Side-chain replacements in a minibinder against a carrier domain-containing protein

The binder covers a largely helical surface of its target, where a patch of leucine, methionine, isoleucine and phenylalanine side chains is bordered by acidic residues. The target is a carrier domain-containing protein from the Bacteroidota/Chlorobiota group, and the sequence used may be a single domain of it.

Target sequence: MVEIDSVKSKVEEHILSSSFNEKSKIEEDTMIFKEGILDSMGLMTLITFLEEEFGIATQDTDLVEENFETINAITNFVSQKLS

Starting binder, 94 residues: PSAVERLQAIFDQAREMYREAGIDGDEWYLRLVAEVEDALEAFDESGEPPADFAIAMGALLRLLDLYFELTGDLSHLRLAFKLLFVLLRYRRSD

A model of the two together, with the target as the first chain:
């Protein structure tokens, strides 16, 4: 069984550790790329992290902005891949 | 298309975006372009990624991020996703 709060916590921790910007302003609906929280290198690192941490495999159809634009989106994406 | 062909197309599109925005003349830009150019040429010639391939792909990602920083145009993100698709498939399948 997938614990969605556990997935969210791990994603949050990764994003906060990866960001050079103000970390106290990152919320679950913050637009990560639009607000400069992560860049394209950060996106690559994020996808690698998700695959290794949760044992999921990304497909080419998964690599769309809506799956990764917020912590909520990432959490839902990972939860779907695990279910 | 092959991995090198897909990467070349992404690189060509990035250069076109810079040209259309009129920001393709600075020395830092030309240096990043040259690094990507050299790596893709070596990849195409040998059929294998060169030793500096990871650095060159970092330079290409940097070009995409700098485009957004300079223009505020989020269109770079679609290209970044295309690049990641190619790199992730190459890493997984070879």
């Amino acid at each position: 069984m997938v614990e969605i709060d556990s997935v969210k916590s791990k994603v949050e921790e990764h994003i906060l550790s990866s960001s050079f910007n103000e970390k106290s302003k990152i919320e679950e609906d913050t637009m990560i790329f639009k607000e400069g929280i992560l860049d394209s290198m950060g996106l690559m690192t994020l996808i690698t992290f998700l695959e290794e941490e949760f044992g999921i495999a990304t497909q080419d159809t998964d690599l769309v902005e809506e799956n990764f634009e917020t912590i909520n989106a990432i959490t839902n994406f990972v939860s779907q891949k695990l279910s | 298309p092959s991995a090198v062909e897909r990467l070349q197309a992404i690189f060509d599109q990035a250069r076109e975006m810079y040209r259309e925005a009129g920001i393709d003349g600075d020395e830092w830009y030309l240096r990043l372009v040259a690094e990507v150019e050299d790596a893709l040429e070596a990849f195409d010639e040998s059929g294998e990624p060169p030793a500096d391939f990871a650095i060159a792909m970092g330079a290409l990602l940097r070009l995409l991020d700098l485009y957004f920083e300079l223009t505020g145009d989020l269109s770079h993100l679609r290209l970044a996703f295309k690049l990641l698709f190619v790199l992730l498939r190459y890493r997984r399948s070879d």

In the starting design, helix 3 of the binder lies against target Asp39, Ser40, Met41 and Met44. Helix 4 runs from target Phe33 and Glu65, across Leu43, Ile47 and Leu63, to Glu51 and Thr58. Every structure and outcome described here is computed, and none rests on a binding measurement.

1. The first trial makes L74R in helix 4, where the leucine only grazes target Lys34 and Glu65. The replacement is predicted to weaken binding and is not kept. The variant cannot be placed reliably on the target, so repulsion between the arginine and Lys34 is only a possible explanation.

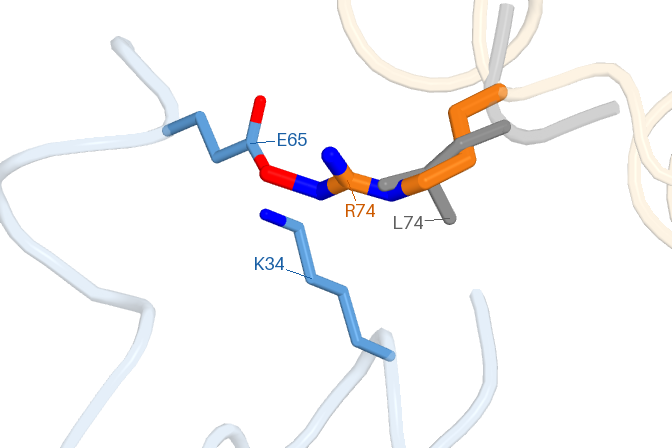
L74R beside target Lys34 and Glu65, with the old side chain in gray, the new one in orange and target residues in blue. Here and below, any dashes link polar atoms that lie close in one sampled model; the text follows the consensus of the predictions, so the two can differ.

2. F85V replaces a helix 4 phenylalanine that rests against target Asp60 and Leu63. The result is a large predicted gain, and the variant becomes the best design so far. Valine keeps both contacts, and binder Arg91 gains a hydrogen bond to target Thr48. A compact nonpolar group probably fits here more easily than an aromatic ring.

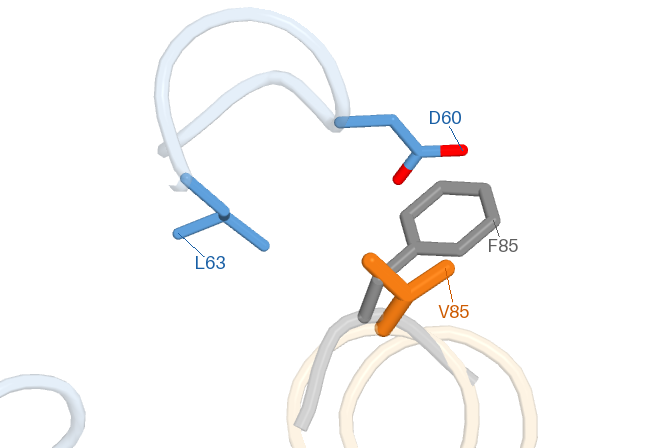
F85V with target Asp60 and Leu63.

3. P49T alters a binder loop proline that has no steady contact with the target. Predicted binding is essentially unchanged, and proline stays. The threonine does not engage the target either, which probably explains the indifference.

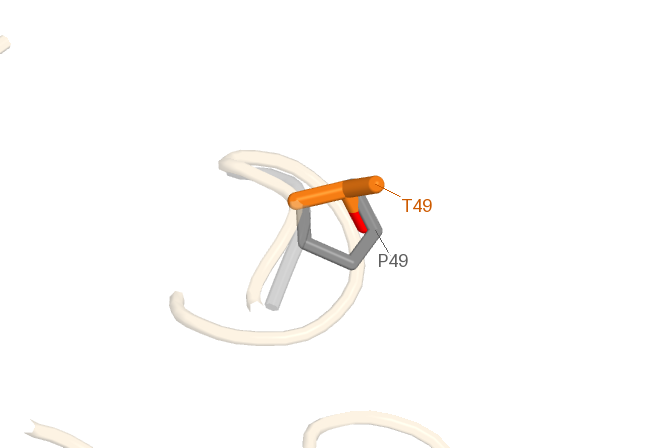
P49T, with no target residue near enough to be drawn.

4. R31E reverses a charge in helix 2, at an arginine with no lasting target contact. A predicted loss follows, so arginine is retained. The glutamate also stays clear of the target, yet binder Leu61, Leu74 and Leu84 lose contact with target Met44, Phe33 and Ile47, respectively, while contacts appear at target Lys34 and Thr58. Nothing at the replaced position explains these shifts.

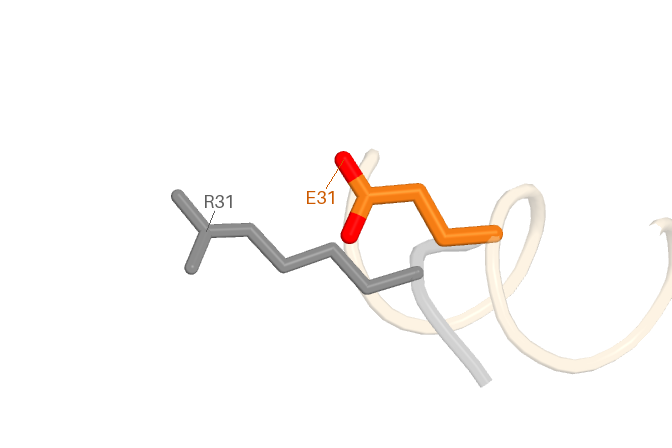
R31E, with no target residue within drawing range.

5. L74F+V85T changes two helix 4 residues: Leu74, which now lies against target Phe33 and Lys34, and Val85, which meets target Asp60 and Leu63. The pair is predicted to weaken binding greatly and is dropped. Phe74 keeps only Lys34 and Thr85 only Asp60, and binder Arg91 and Arg92 lose polar links to target Thr48 and Glu51. Each replaced position gives up a hydrophobic partner, a plausible cause, although their shares cannot be separated.

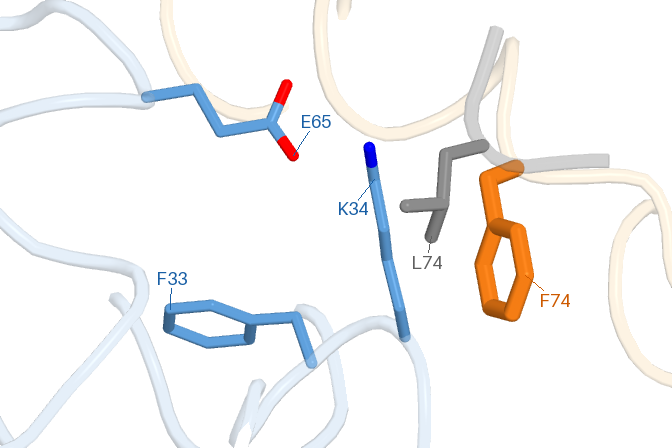
L74F with target Phe33, Lys34 and Glu65.

6. R92Y replaces an arginine near the end of helix 4 that forms a salt bridge with target Glu51 and a hydrogen bond to the backbone of target Thr58. The trial gives a predicted loss, and arginine stays. Tyrosine merely brushes Glu51 and makes neither interaction, suggesting that this acidic edge prefers a long, positively charged donor.

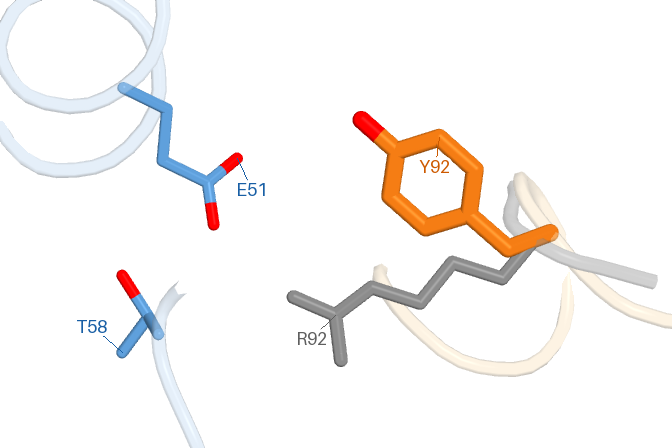
R92Y with target Glu51 and Thr58.

7. L61I puts an isomer in place of the helix 3 leucine that sits against target Ser40, Met41 and Met44. There is no appreciable predicted change, and leucine is retained. Isoleucine touches the same residues, so the site appears to tolerate different branching at equal size.

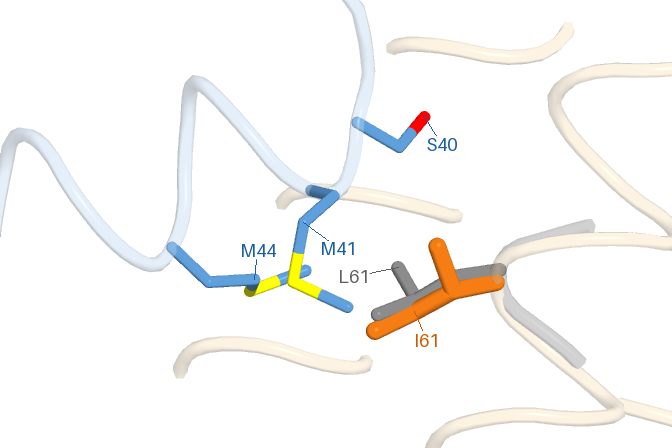
L61I with target Ser40, Met41 and Met44.

8. L77M+L87R replaces two helix 4 leucines, the first touching target Phe33 and Glu65 and the second target Met44. Together they are predicted to strengthen binding, and both are carried forward. Met77 keeps Phe33 and exchanges Glu65 for target Ser40 and Leu43, while Arg87 still lies against Met44 and adds a hydrogen bond to its backbone. Binder Leu61 gains a backbone hydrogen bond to Ser40, although the links from binder Arg91 and Arg92 to target Thr48 and Glu51 lapse. The benefit may come from methionine reaching into the hydrophobic patch, from the arginine's hydrogen bond, or from both.

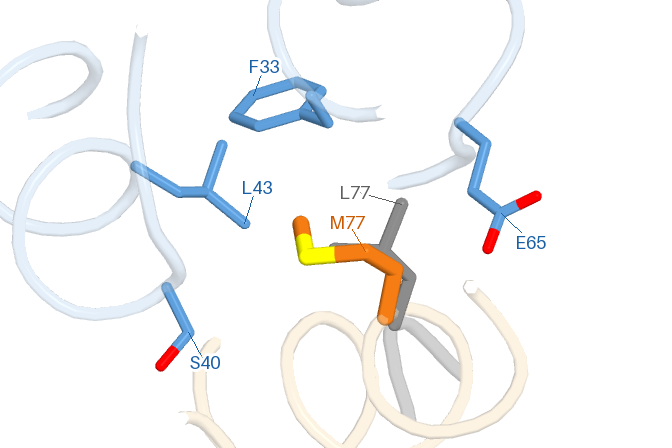
L77M with target Phe33, Ser40, Leu43 and Glu65.

9. M77N puts a short amide in place of the methionine lying against target Phe33, Ser40 and Leu43. The predicted loss is large, and methionine remains. Asn77 leaves those partners and hydrogen-bonds to target Glu65, and the bond from binder Leu61 to Ser40 disappears. A polar contact at the rim apparently cannot substitute for the nonpolar packing that leucine or methionine provides.

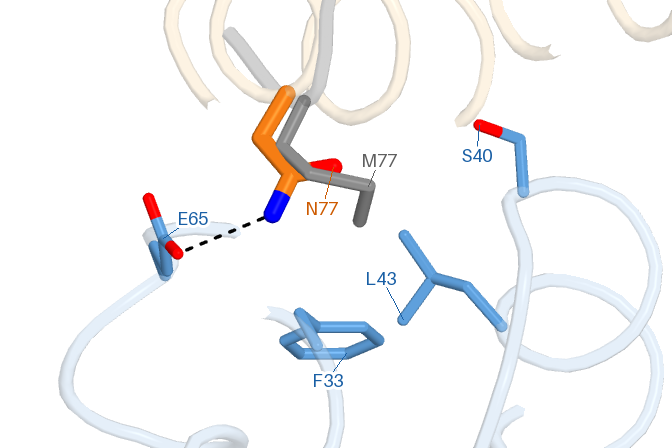
M77N with target Phe33, Ser40, Leu43 and Glu65.

10. L61K+F81V alters both contacting helices. Binder Leu61 meets target Ser40, Met41 and Met44, and binder Phe81 sits among target Leu43, Leu63, Val64, Glu65 and Phe68. The combination is predicted to weaken binding sharply and is set aside. No dependable binding arrangement emerges, so the new contacts are unknown. A charge beside the methionines and a cavity where the ring was could each be costly.

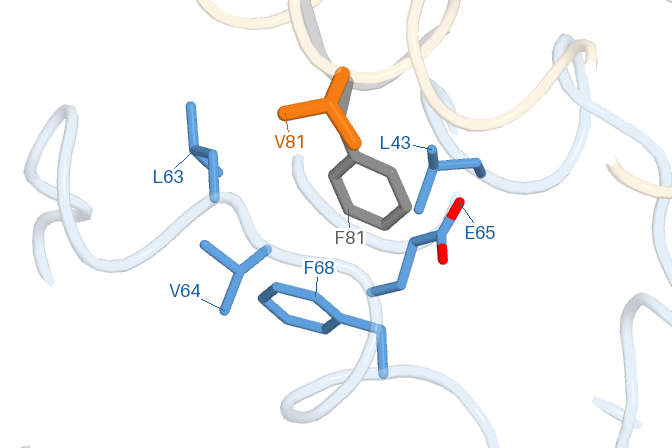
F81V, with the variant laid onto the earlier design's pose, among target Leu43, Leu63, Val64, Glu65 and Phe68.

11. F68Y+F81M changes the binder's own Phe68, in helix 3, which skims target Phe33, Lys34 and Gly36, together with Phe81 in the pocket just described. A large predicted loss results, and neither replacement is kept. Tyr68 hydrogen-bonds to the backbone of Lys34, while Met81 holds most of the pocket but no longer reaches target Phe68. Among other shifts, binder Arg87 loses its hydrogen bond to target Met44. The missing contact between aromatic rings is a likely cause, though this trial does not isolate it.

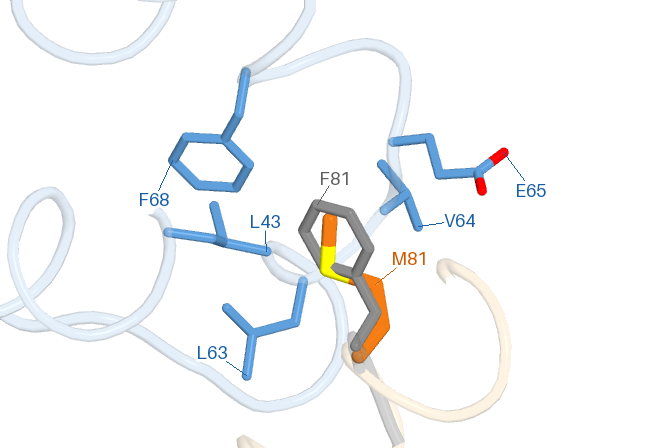
F81M with target Leu43, Leu63, Val64, Glu65 and Phe68.

12. R62M removes a charge from helix 3, at a position without persistent target contact. Predicted binding stays level with the best design so far, which keeps its arginine. Methionine finds no steady partner either, so added hydrophobicity here seems to offer nothing.

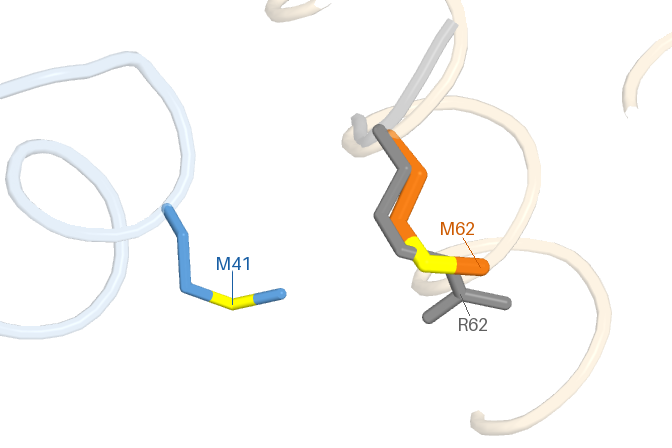
R62M with target Met41.

13. L84A shortens a helix 4 leucine that contacts target Leu43, Met44, Ile47 and Leu63. The outcome is a predicted gain, and alanine enters the best design so far. Ala84 touches only Met44, while binder Leu88 picks up Leu63. The contacts alone do not account for the gain, but a smaller side chain may let the helix settle more comfortably against the patch.

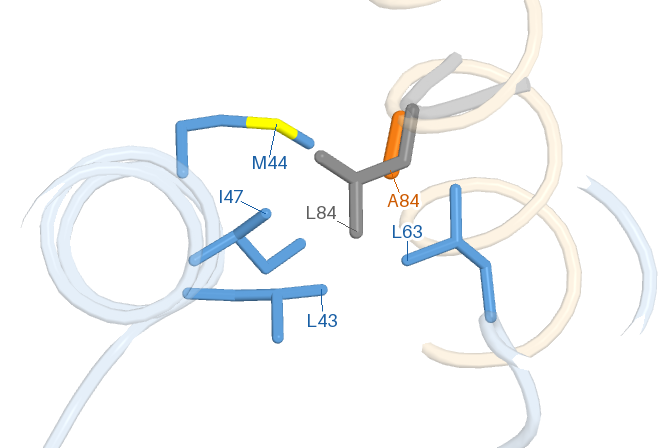
L84A with target Leu43, Met44, Ile47 and Leu63.

14. L61Y introduces a ring where leucine lies against target Ser40, Met41 and Met44 and makes a backbone hydrogen bond to Ser40. It is predicted to weaken binding greatly, and leucine stays. Tyrosine touches the same residues without that bond, binder Arg87 loses its hydrogen bond to Met44, and binder Leu88 parts from target Leu63. Since isoleucine is tolerated, the likely problem is bulk that disturbs the seating of both helices.

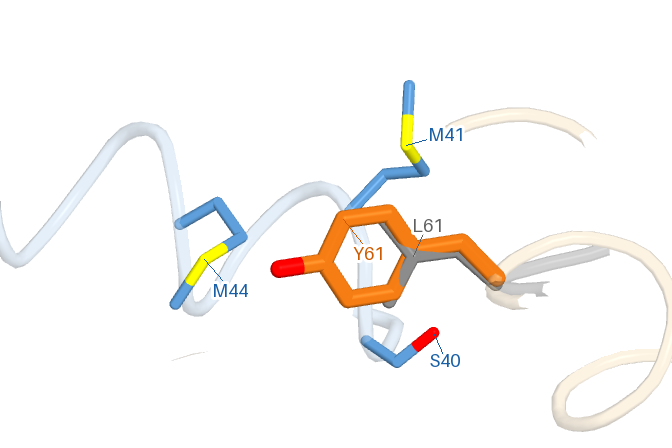
L61Y with target Ser40, Met41 and Met44.

15. W28E replaces a helix 2 tryptophan that makes no stable contact with the target. The predicted effect is neutral, and the replacement is not adopted. Glutamate likewise has no target partner, consistent with a position outside the interface.

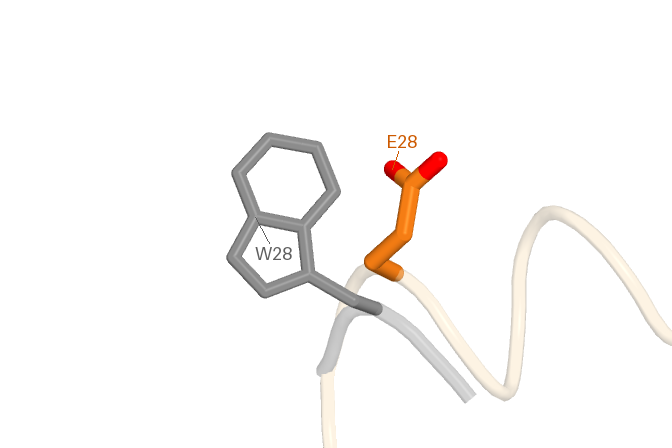
W28E, with no target residue close enough to show.

16. L61K+L74R places positive charges at two binder leucines, one against target Ser40, Met41 and Met44 and the other against target Phe33 and Lys34. The pair brings a large predicted loss and is discarded. The complex is too uncertain for contacts to be assigned, as in trials 1 and 10, which each share one of these replacements. Both sites probably prefer nonpolar side chains, although L61K is never tested alone.

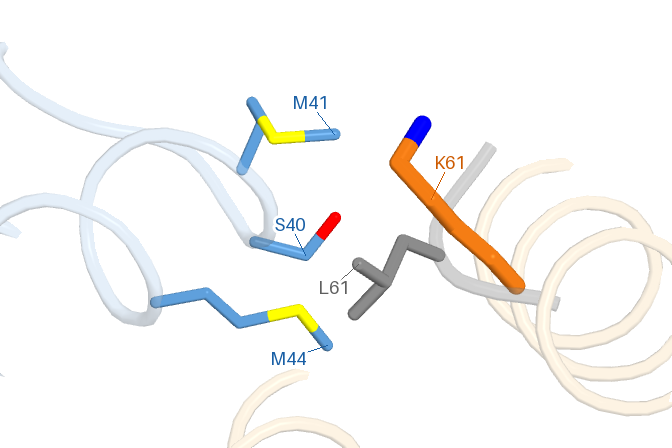
L61K with target Ser40, Met41 and Met44.

The best design overall is that of trial 13, which carries L77M+L84A+V85 in helix 4 together with Arg87; relative to the start, it is L77M+L84A+F85V+L87R. It shows a large predicted gain over the starting design, and its interface is modelled with confidence.

Final sequence: PSAVERLQAIFDQAREMYREAGIDGDEWYLRLVAEVEDALEAFDESGEPPADFAIAMGALLRLLDLYFELTGDLSHMRLAFKLAVVRLRYRRSD

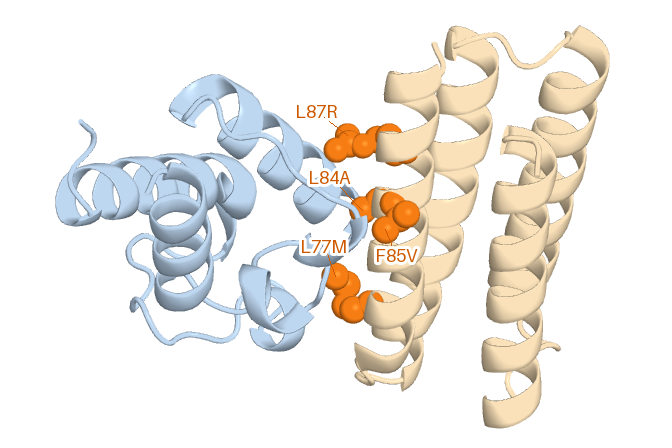
The whole final complex, with the target in pale blue, the binder in pale orange and side chains that differ from the start as orange spheres.

For this target, the predictions favor a binder with a closely fitted nonpolar core. They support a medium aliphatic residue, leucine or isoleucine, at position 61 against target Met41 and Met44, and leucine at 74 against target Phe33. Methionine at 77 reaches target Phe33 and Leu43, and phenylalanine at 81 fills the pocket containing target Phe68, although the evidence for Phe81, and for methionine over leucine, comes from paired replacements. Small nonpolar side chains, alanine at 84 and valine at 85, are preferred to the larger originals, with binder Leu88 also covering target Leu63.

Around this core, the favored design has polar anchors. Binder Asp65, which is never varied, hydrogen-bonds to target Ser40, and binder Arg87 to target Met44 and Thr48. Binder Arg89, Arg91 and Arg92 pair with the target's acidic edge at Asp60 and Glu51, though of these arginines only Arg92 is tested. The predictions argue against positive charge at 74 and probably at 61, a bulky ring at 61 or 85, a short polar residue at 77 and possibly at 85, and giving up the arginine at 92.